Designing a minibinder against a DUF3861 family protein

The target is a DUF3861 family protein from Alphaproteobacteria: MPSHYTITIQPNDGSGTRTGVAPLTFEIVNHDDLFAILSRIEANAAVPPAEAAEFVFGLKLFLEVLIRHRKNALFAELWSPMSDFVKRLKALGPRAPAYWRTQYCQS

The starting binder is: SIITITIEDLETGEPLERTFDASDDDEEIRDLVVGVVLSYAFANLDVPRKRVRVRRNGELIFEQDES

Predicted structure:
Amino acid sequence: MPSHYTITIQPNDGSGTRTGVAPLTFEIVNHDDLFAILSRIEANAAVPPAEAAEFVFGLKLFLEVLIRHRKNALFAELWSPMSDFVKRLKALGPRAPAYWRTQYCQS
Amino acid sequence: SIITITIEDLETGEPLERTFDASDDDEEIRDLVVGVVLSYAFANLDVPRKRVRVRRNGELIFEQDES
Repeated sequence: MPSHYTITIQPNDGSGTRTGVAPLTFEIVNHDDLFAILSRIEANAAVPPAEAAEFVFGLKLFLEVLIRHRKNALFAELWSPMSDFVKRLKALGPRAPAYWRTQYCQS
Repeated sequence: SIITITIEDLETGEPLERTFDASDDDEEIRDLVVGVVLSYAFANLDVPRKRVRVRRNGELIFEQDES
């Protein structure tokens, strides 16, 4: 069952104070629970926790854009590297001790 | 054509279904399936095995089990 979200981008200055620029607000529909994805990304340490929301929302929204533009060769070229990235992300699982990654494994 | 893609978590039986209005072009349908499966994989990193089924106007045209 799809989820509905409202996204608002509020322009601020470098100190966090709102500017006079109007915010951008838009609605999205997503077939996934974005907050559940966020929890998994926070656990697997692909990015620092402070960046997790940026990563999840950025990537998930972009993937839906890619699906809509699948007939455009510019976007279609991204499937292979994005697929590889997601496979590697899945392989991280819970935070693995750095030693097993280093030990890999220069067979 | 009405393209229906169903992805089932083979551990829990939990299905996800998405429906699209797409052309009958096999290449477009293939790209659509690739994108949907990729988006599912990112959203469901904890699903170890899944079954992908694709229907075109109700007729099953593709089925594959994946990790």

All structures and outcomes here are computed predictions, not laboratory measurements.

Q: In round 1, does E28K in the binder compromise recognition of the target?

A: Yes, predicted recognition is compromised. Glu28, on the binder's helix, rests against target Arg70 and Lys71 and forms a salt bridge with Arg70. Lysine reverses the charge, probably repelling this basic loop, and the variant cannot be placed reliably. The starting design remains the incumbent, the best so far.

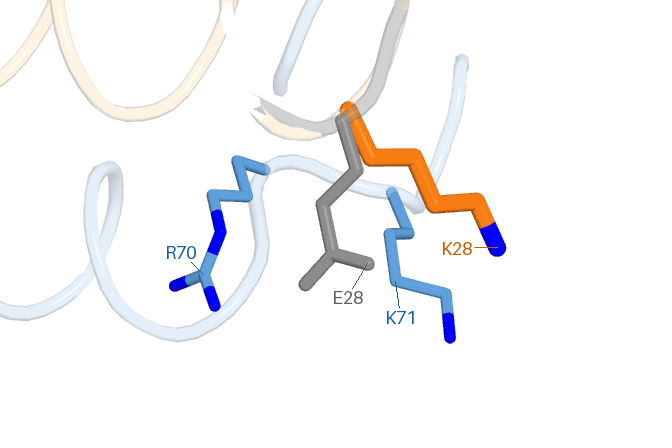
E28K is laid onto the earlier pose beside target Arg70 and Lys71, with the old side chain gray, the new one orange and target residues blue. These views use one predicted model apiece and draw its polar contacts as dashes; the text goes by what most predictions agree on, which may be fewer bonds.

Q: Round 2, true or false: L16M/S39D weakens binding to the target.

A: False, predicted binding strengthens, and both replacements are kept. On the second strand, Met16 settles against target His31, which leucine only grazed. On the helix, Ser39 hydrogen-bonded to target Lys60 and Glu64; Asp39 makes a salt bridge with Lys60 and touches Ile67, though it lies near the target's acidic Asp32 and Glu64. Binder Arg18 no longer sits close to the like-charged Lys60. Neither replacement can be credited alone.

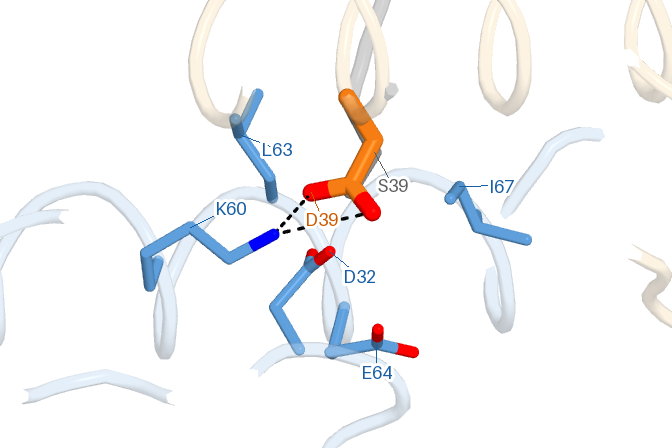
S39D is shown with target Asp32, Lys60, Leu63, Glu64 and Ile67.

Q: In round 3, would the L38E variant bind more weakly than the incumbent, or more strongly?

A: More weakly, the prediction says, so leucine stays. Leu38 on the helix meets target Leu63, Trp79, Met82 and Val86. Glutamate yields no dependable pose, plausibly because burying a charge in this nonpolar patch is costly.

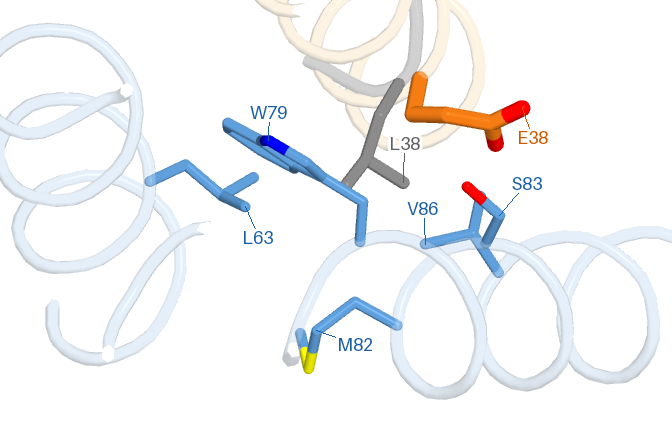
L38E is laid onto the earlier pose near target Leu63, Trp79, Met82 and Val86.

Q: For round 4, characterise the effect of L45Y on binding.

A: Unfavourable: predicted binding suffers, and the replacement is dropped. Leu45, in a binder loop, lies against target Leu89 and Lys90. The variant's placement is uncertain; the larger, more polar tyrosine may fit this spot poorly.

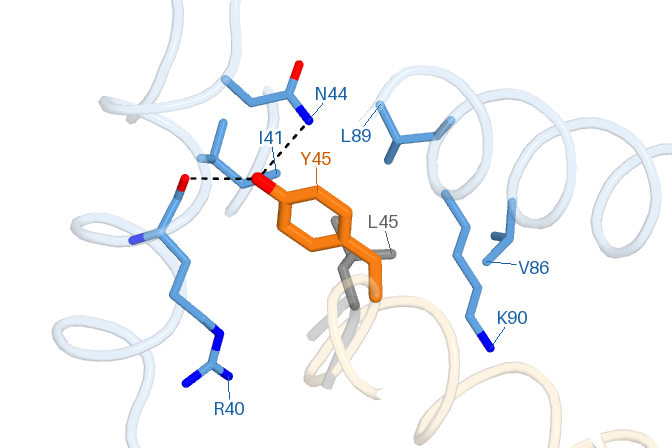
L45Y is shown with target Arg40, Ile41, Asn44, Val86, Leu89 and Lys90.

Q: In round 5, does V36I compromise recognition?

A: Yes, modelled recognition declines, so valine stays. Isoleucine at this helix position presses on target Ile67, which valine hardly reached. However, binder Phe20 loses Ile67, and binder Arg18 loses its salt bridge to target Glu64. The added bulk seems to displace more useful contacts.

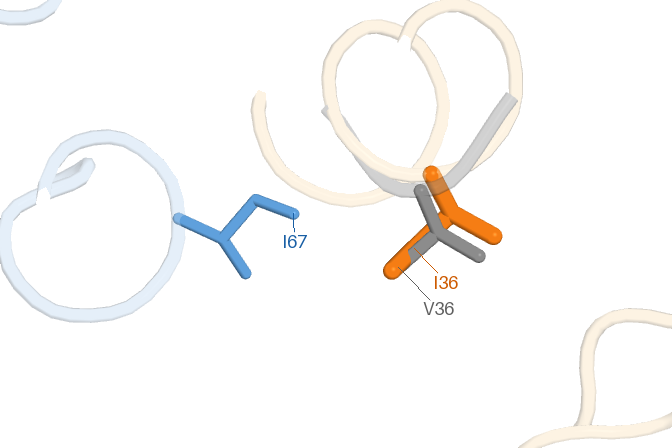
V36I is shown with target Ile67.

Q: Round 6, true or false: L38T makes the design a weaker binder.

A: False, it is predicted to bind more strongly, and Thr38 joins the incumbent. Threonine keeps leucine's contacts with target Trp79, Met82 and Val86 but gives up Leu63. A compact, uncharged side chain may sit more easily here, though the contacts alone do not explain the gain.

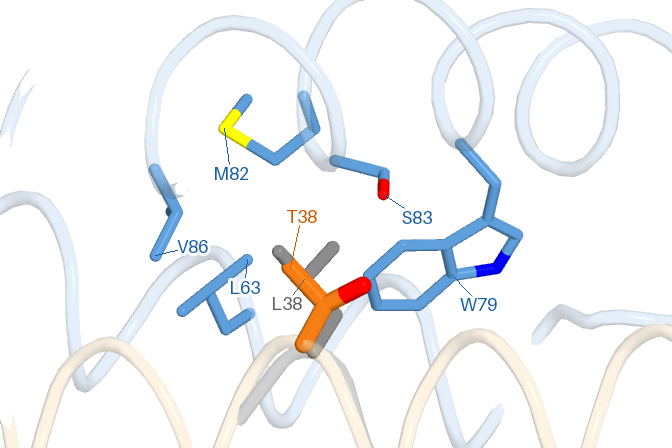
L38T is shown with target Leu63, Trp79, Met82, Ser83 and Val86.

Q: In round 7, would the A43W variant bind more weakly than the incumbent, or more strongly?

A: Far more weakly, by prediction, and it is set aside. Ala43 on the helix touches target Ile37 and makes a backbone hydrogen bond to Arg40. Tryptophan is much bulkier, but with no trustworthy pose there are no new contacts to explain the loss.

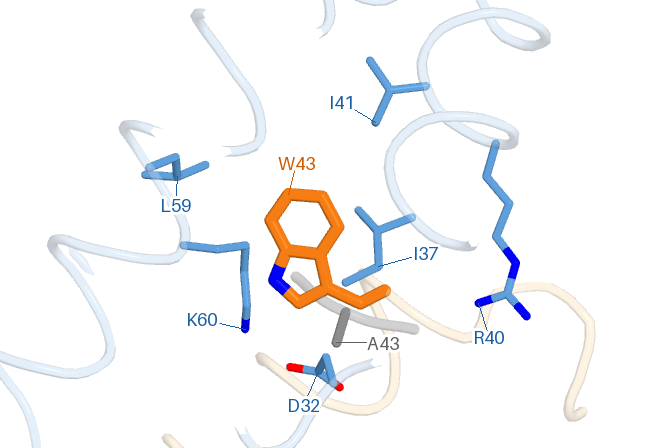
A43W is shown with target Asp32, Ile37, Arg40, Ile41, Leu59 and Lys60.

Q: For round 8, characterise the effect of D46P on binding.

A: Very unfavourable: computed binding suffers badly, so aspartate stays. Asp46 in the binder loop forms a salt bridge with target Arg40. Proline removes the charge and restricts the backbone, and either change could explain why no clear pose emerges.

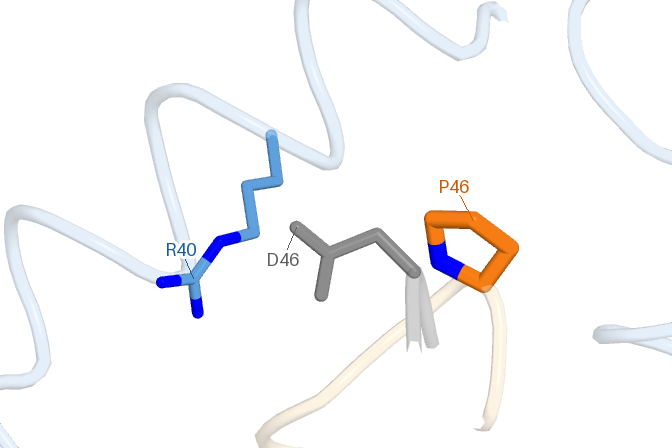
D46P is shown with target Arg40.

Q: In round 9, does N44H compromise recognition?

A: No, predicted recognition is about the same, and the incumbent stands. Binder Asn44, in the loop, only brushes target Arg40, while histidine brushes both Arg40 and Asp32. Binder Asp46 gains some packing against Arg40, but position 44 appears peripheral.

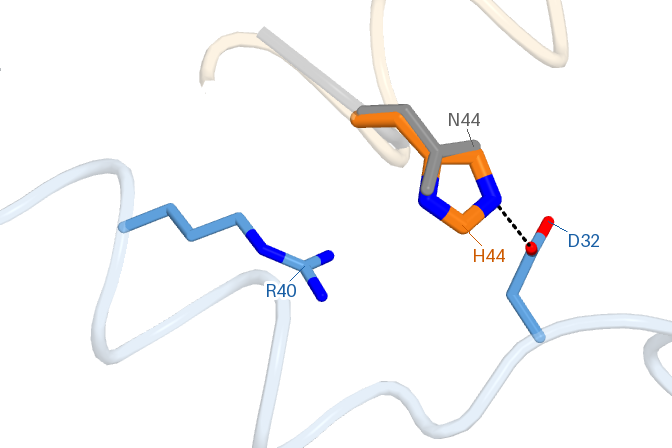
N44H is shown with target Asp32 and Arg40.

Q: Round 10, true or false: D31N weakens binding to the target.

A: False, modelled binding strengthens, and Asn31 is carried forward. Asp31 on the helix merely skimmed target Arg70, Ala76 and Trp79. Asparagine hydrogen-bonds to the backbone of Arg70. Its amide can donate a hydrogen bond where a carboxylate cannot, which may outweigh binder Phe42 losing contact with target Ile41.

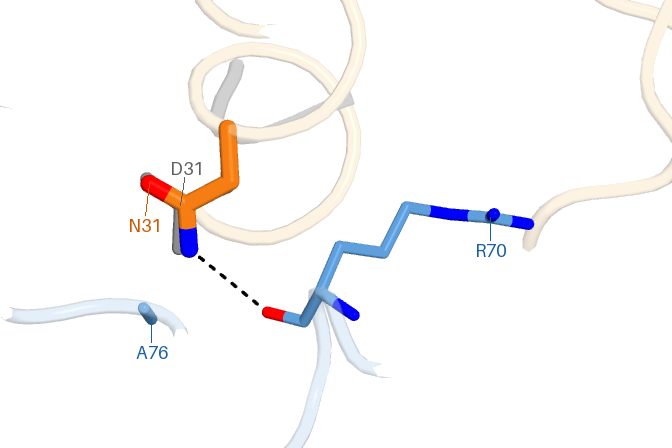
D31N is shown with target Arg70 and Ala76.

Q: In round 11, would the G35S variant bind more weakly than the incumbent, or more strongly?

A: Much more weakly, as modelled, so glycine stays. Gly35 on the helix lightly touches target Ile67 and Trp79. Serine gives no convincing pose, suggesting that the helix passes too close to the target for even a small side chain.

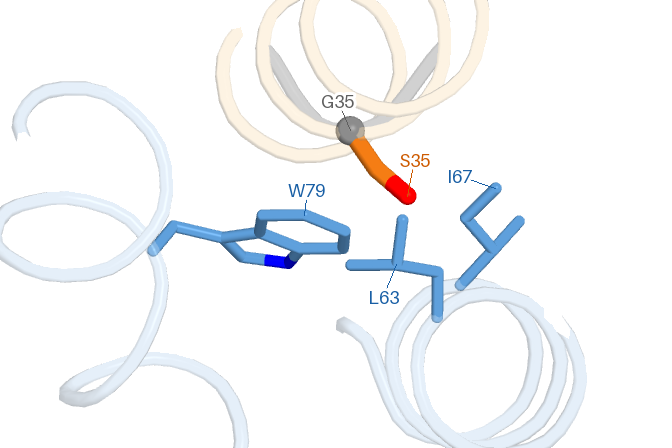
G35S is laid onto the earlier pose near target Leu63, Ile67 and Trp79.

Q: For round 12, characterise the effect of R18H on binding.

A: Unfavourable: predicted binding suffers, and arginine is retained. On the second strand, histidine preserves the contact with target His31 but, being shorter and mostly neutral, loses the salt bridge to Glu64. Binder Phe20 also leaves target Ile67, and binder Ser67 loses a backbone hydrogen bond to target Lys90. New contacts from binder Phe42 and Asp46 to target Ile37 and Arg40, respectively, apparently do not compensate.

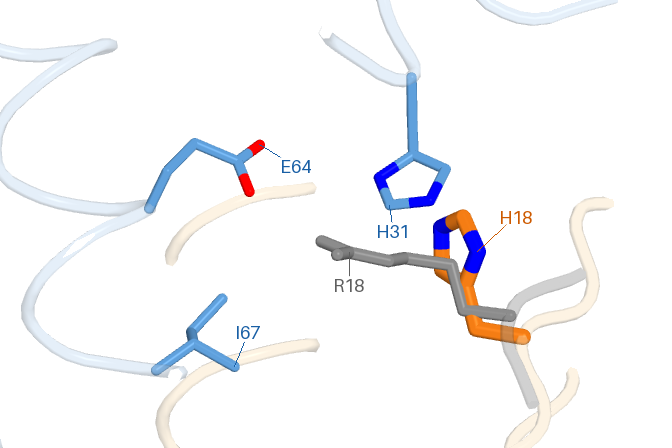
R18H is shown with target His31, Glu64 and Ile67.

Q: In round 13, does E28H/L45N compromise recognition?

A: Yes, predicted recognition is severely compromised, and neither replacement is kept. Histidine removes the negative charge paired with target Arg70, while asparagine puts a polar group where leucine met target Leu89 and Lys90. No reliable pose results, and the blame cannot be divided between them.

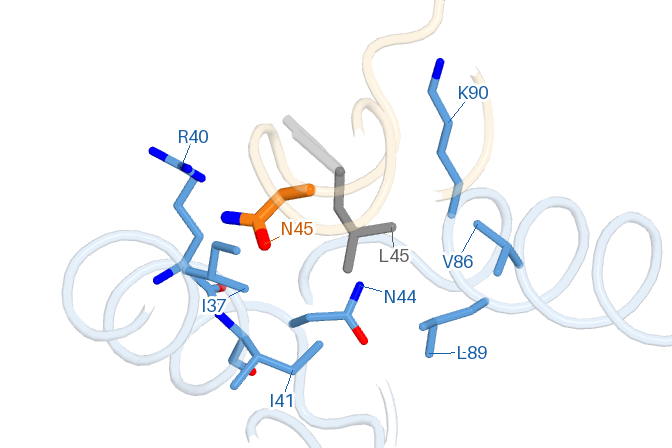
L45N is laid onto the earlier pose near target residues including Val86, Leu89 and Lys90.

Q: Round 14, true or false: E28K makes the present incumbent a weaker binder.

A: True, it is predicted to be far weaker, so Glu28 stays. As in round 1, the variant has no settled placement. Trading a salt bridge for a positive charge beside target Arg70 and Lys71 is again the likely cause.

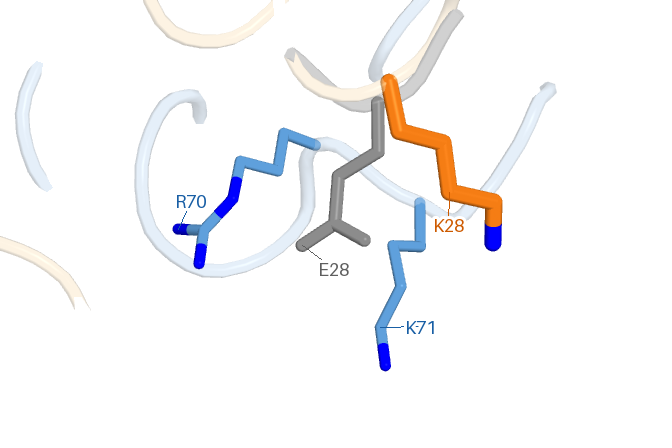
E28K is laid onto the earlier pose beside target Arg70 and Lys71.

Q: In round 15, would the A43W variant bind more weakly than the present incumbent, or more strongly?

A: More strongly, the prediction says, and Trp43 is adopted. It keeps alanine's contact with target Ile37 and the backbone hydrogen bond to Arg40, and also reaches Ile41, Phe55, Val56, Leu59, Lys60 and Leu63. Filling this largely hydrophobic pocket probably drives the gain. Its neighbours adjust: Thr38 loses target Val86, Phe42 loses target Val56, and Asp39 trades target Ile67 for Leu63. Only D31N separates this variant from that of round 7. Asn31 may steady the helix enough to seat the ring, but the contacts do not establish this.

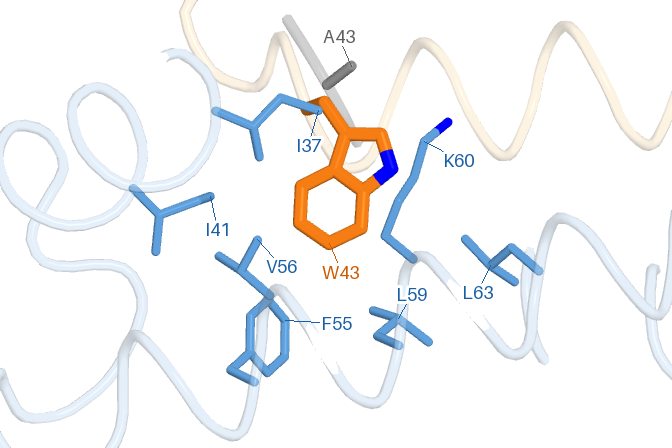
A43W is shown with target Ile37, Ile41, Phe55, Val56, Leu59, Lys60 and Leu63.

Q: For round 16, characterise the effect of R18Y on binding.

A: Strongly unfavourable: computed binding drops sharply, so arginine stays. Tyrosine still meets target His31 and avoids the like charge near Lys60, but the salt bridge to Glu64 disappears, and binder Asp39 loses target Leu63. As with histidine, the missing charge pair is a likely cause.

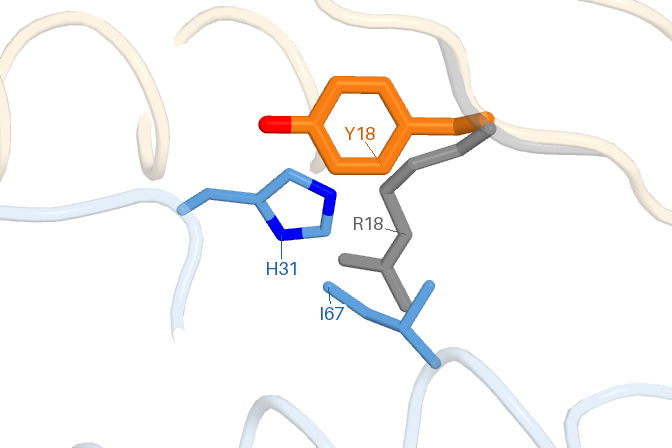
R18Y is shown with target His31 and Ile67, with the old binder laid onto the new pose.

The best design overall carries L16M/D31N/L38T/S39D/A43W and is predicted to bind far better than the start, with a confidently modelled interface: SIITITIEDLETGEPMERTFDASDDDEEIRNLVVGVVTDYAFWNLDVPRKRVRVRRNGELIFEQDES

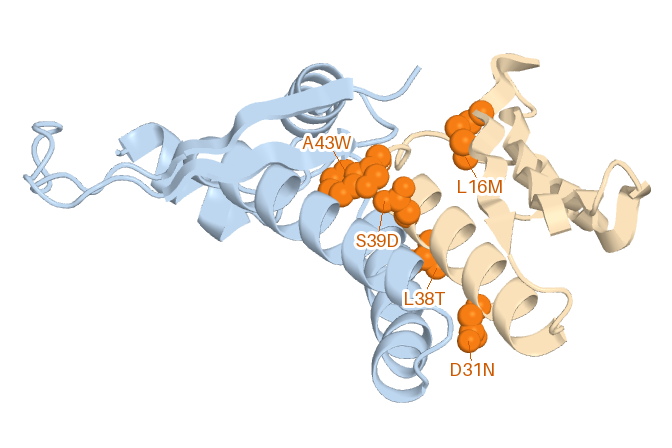
The whole complex shows the target in pale blue and the binder in pale orange, with side chains that differ from the start as orange spheres.

Against this target, the predictions favour a binder helix that presents large aromatic side chains to the hydrophobic surface around target Phe55, Leu59 and Leu63. Phe42 and Trp43 fill that role, although tryptophan helps only in the design that already has Asn31. Along the same helix, they favour an amide at 31 to bond with the backbone of target Arg70, glycine at 35, valine over isoleucine at 36, and compact, uncharged threonine at 38 against target Trp79 and Met82. In the following loop, Leu45 suits target Leu89 and Lys90.

Around this core, the predictions favour complementary charges: binder Glu28 with target Arg70, binder Arg18 with target Glu64, and binder Asp39 with target Lys60, the last introduced only together with Met16. They disfavour a positive charge at binder position 28, a negative one at 38, histidine or tyrosine at 18, serine at 35, tyrosine at 45 and proline at 46.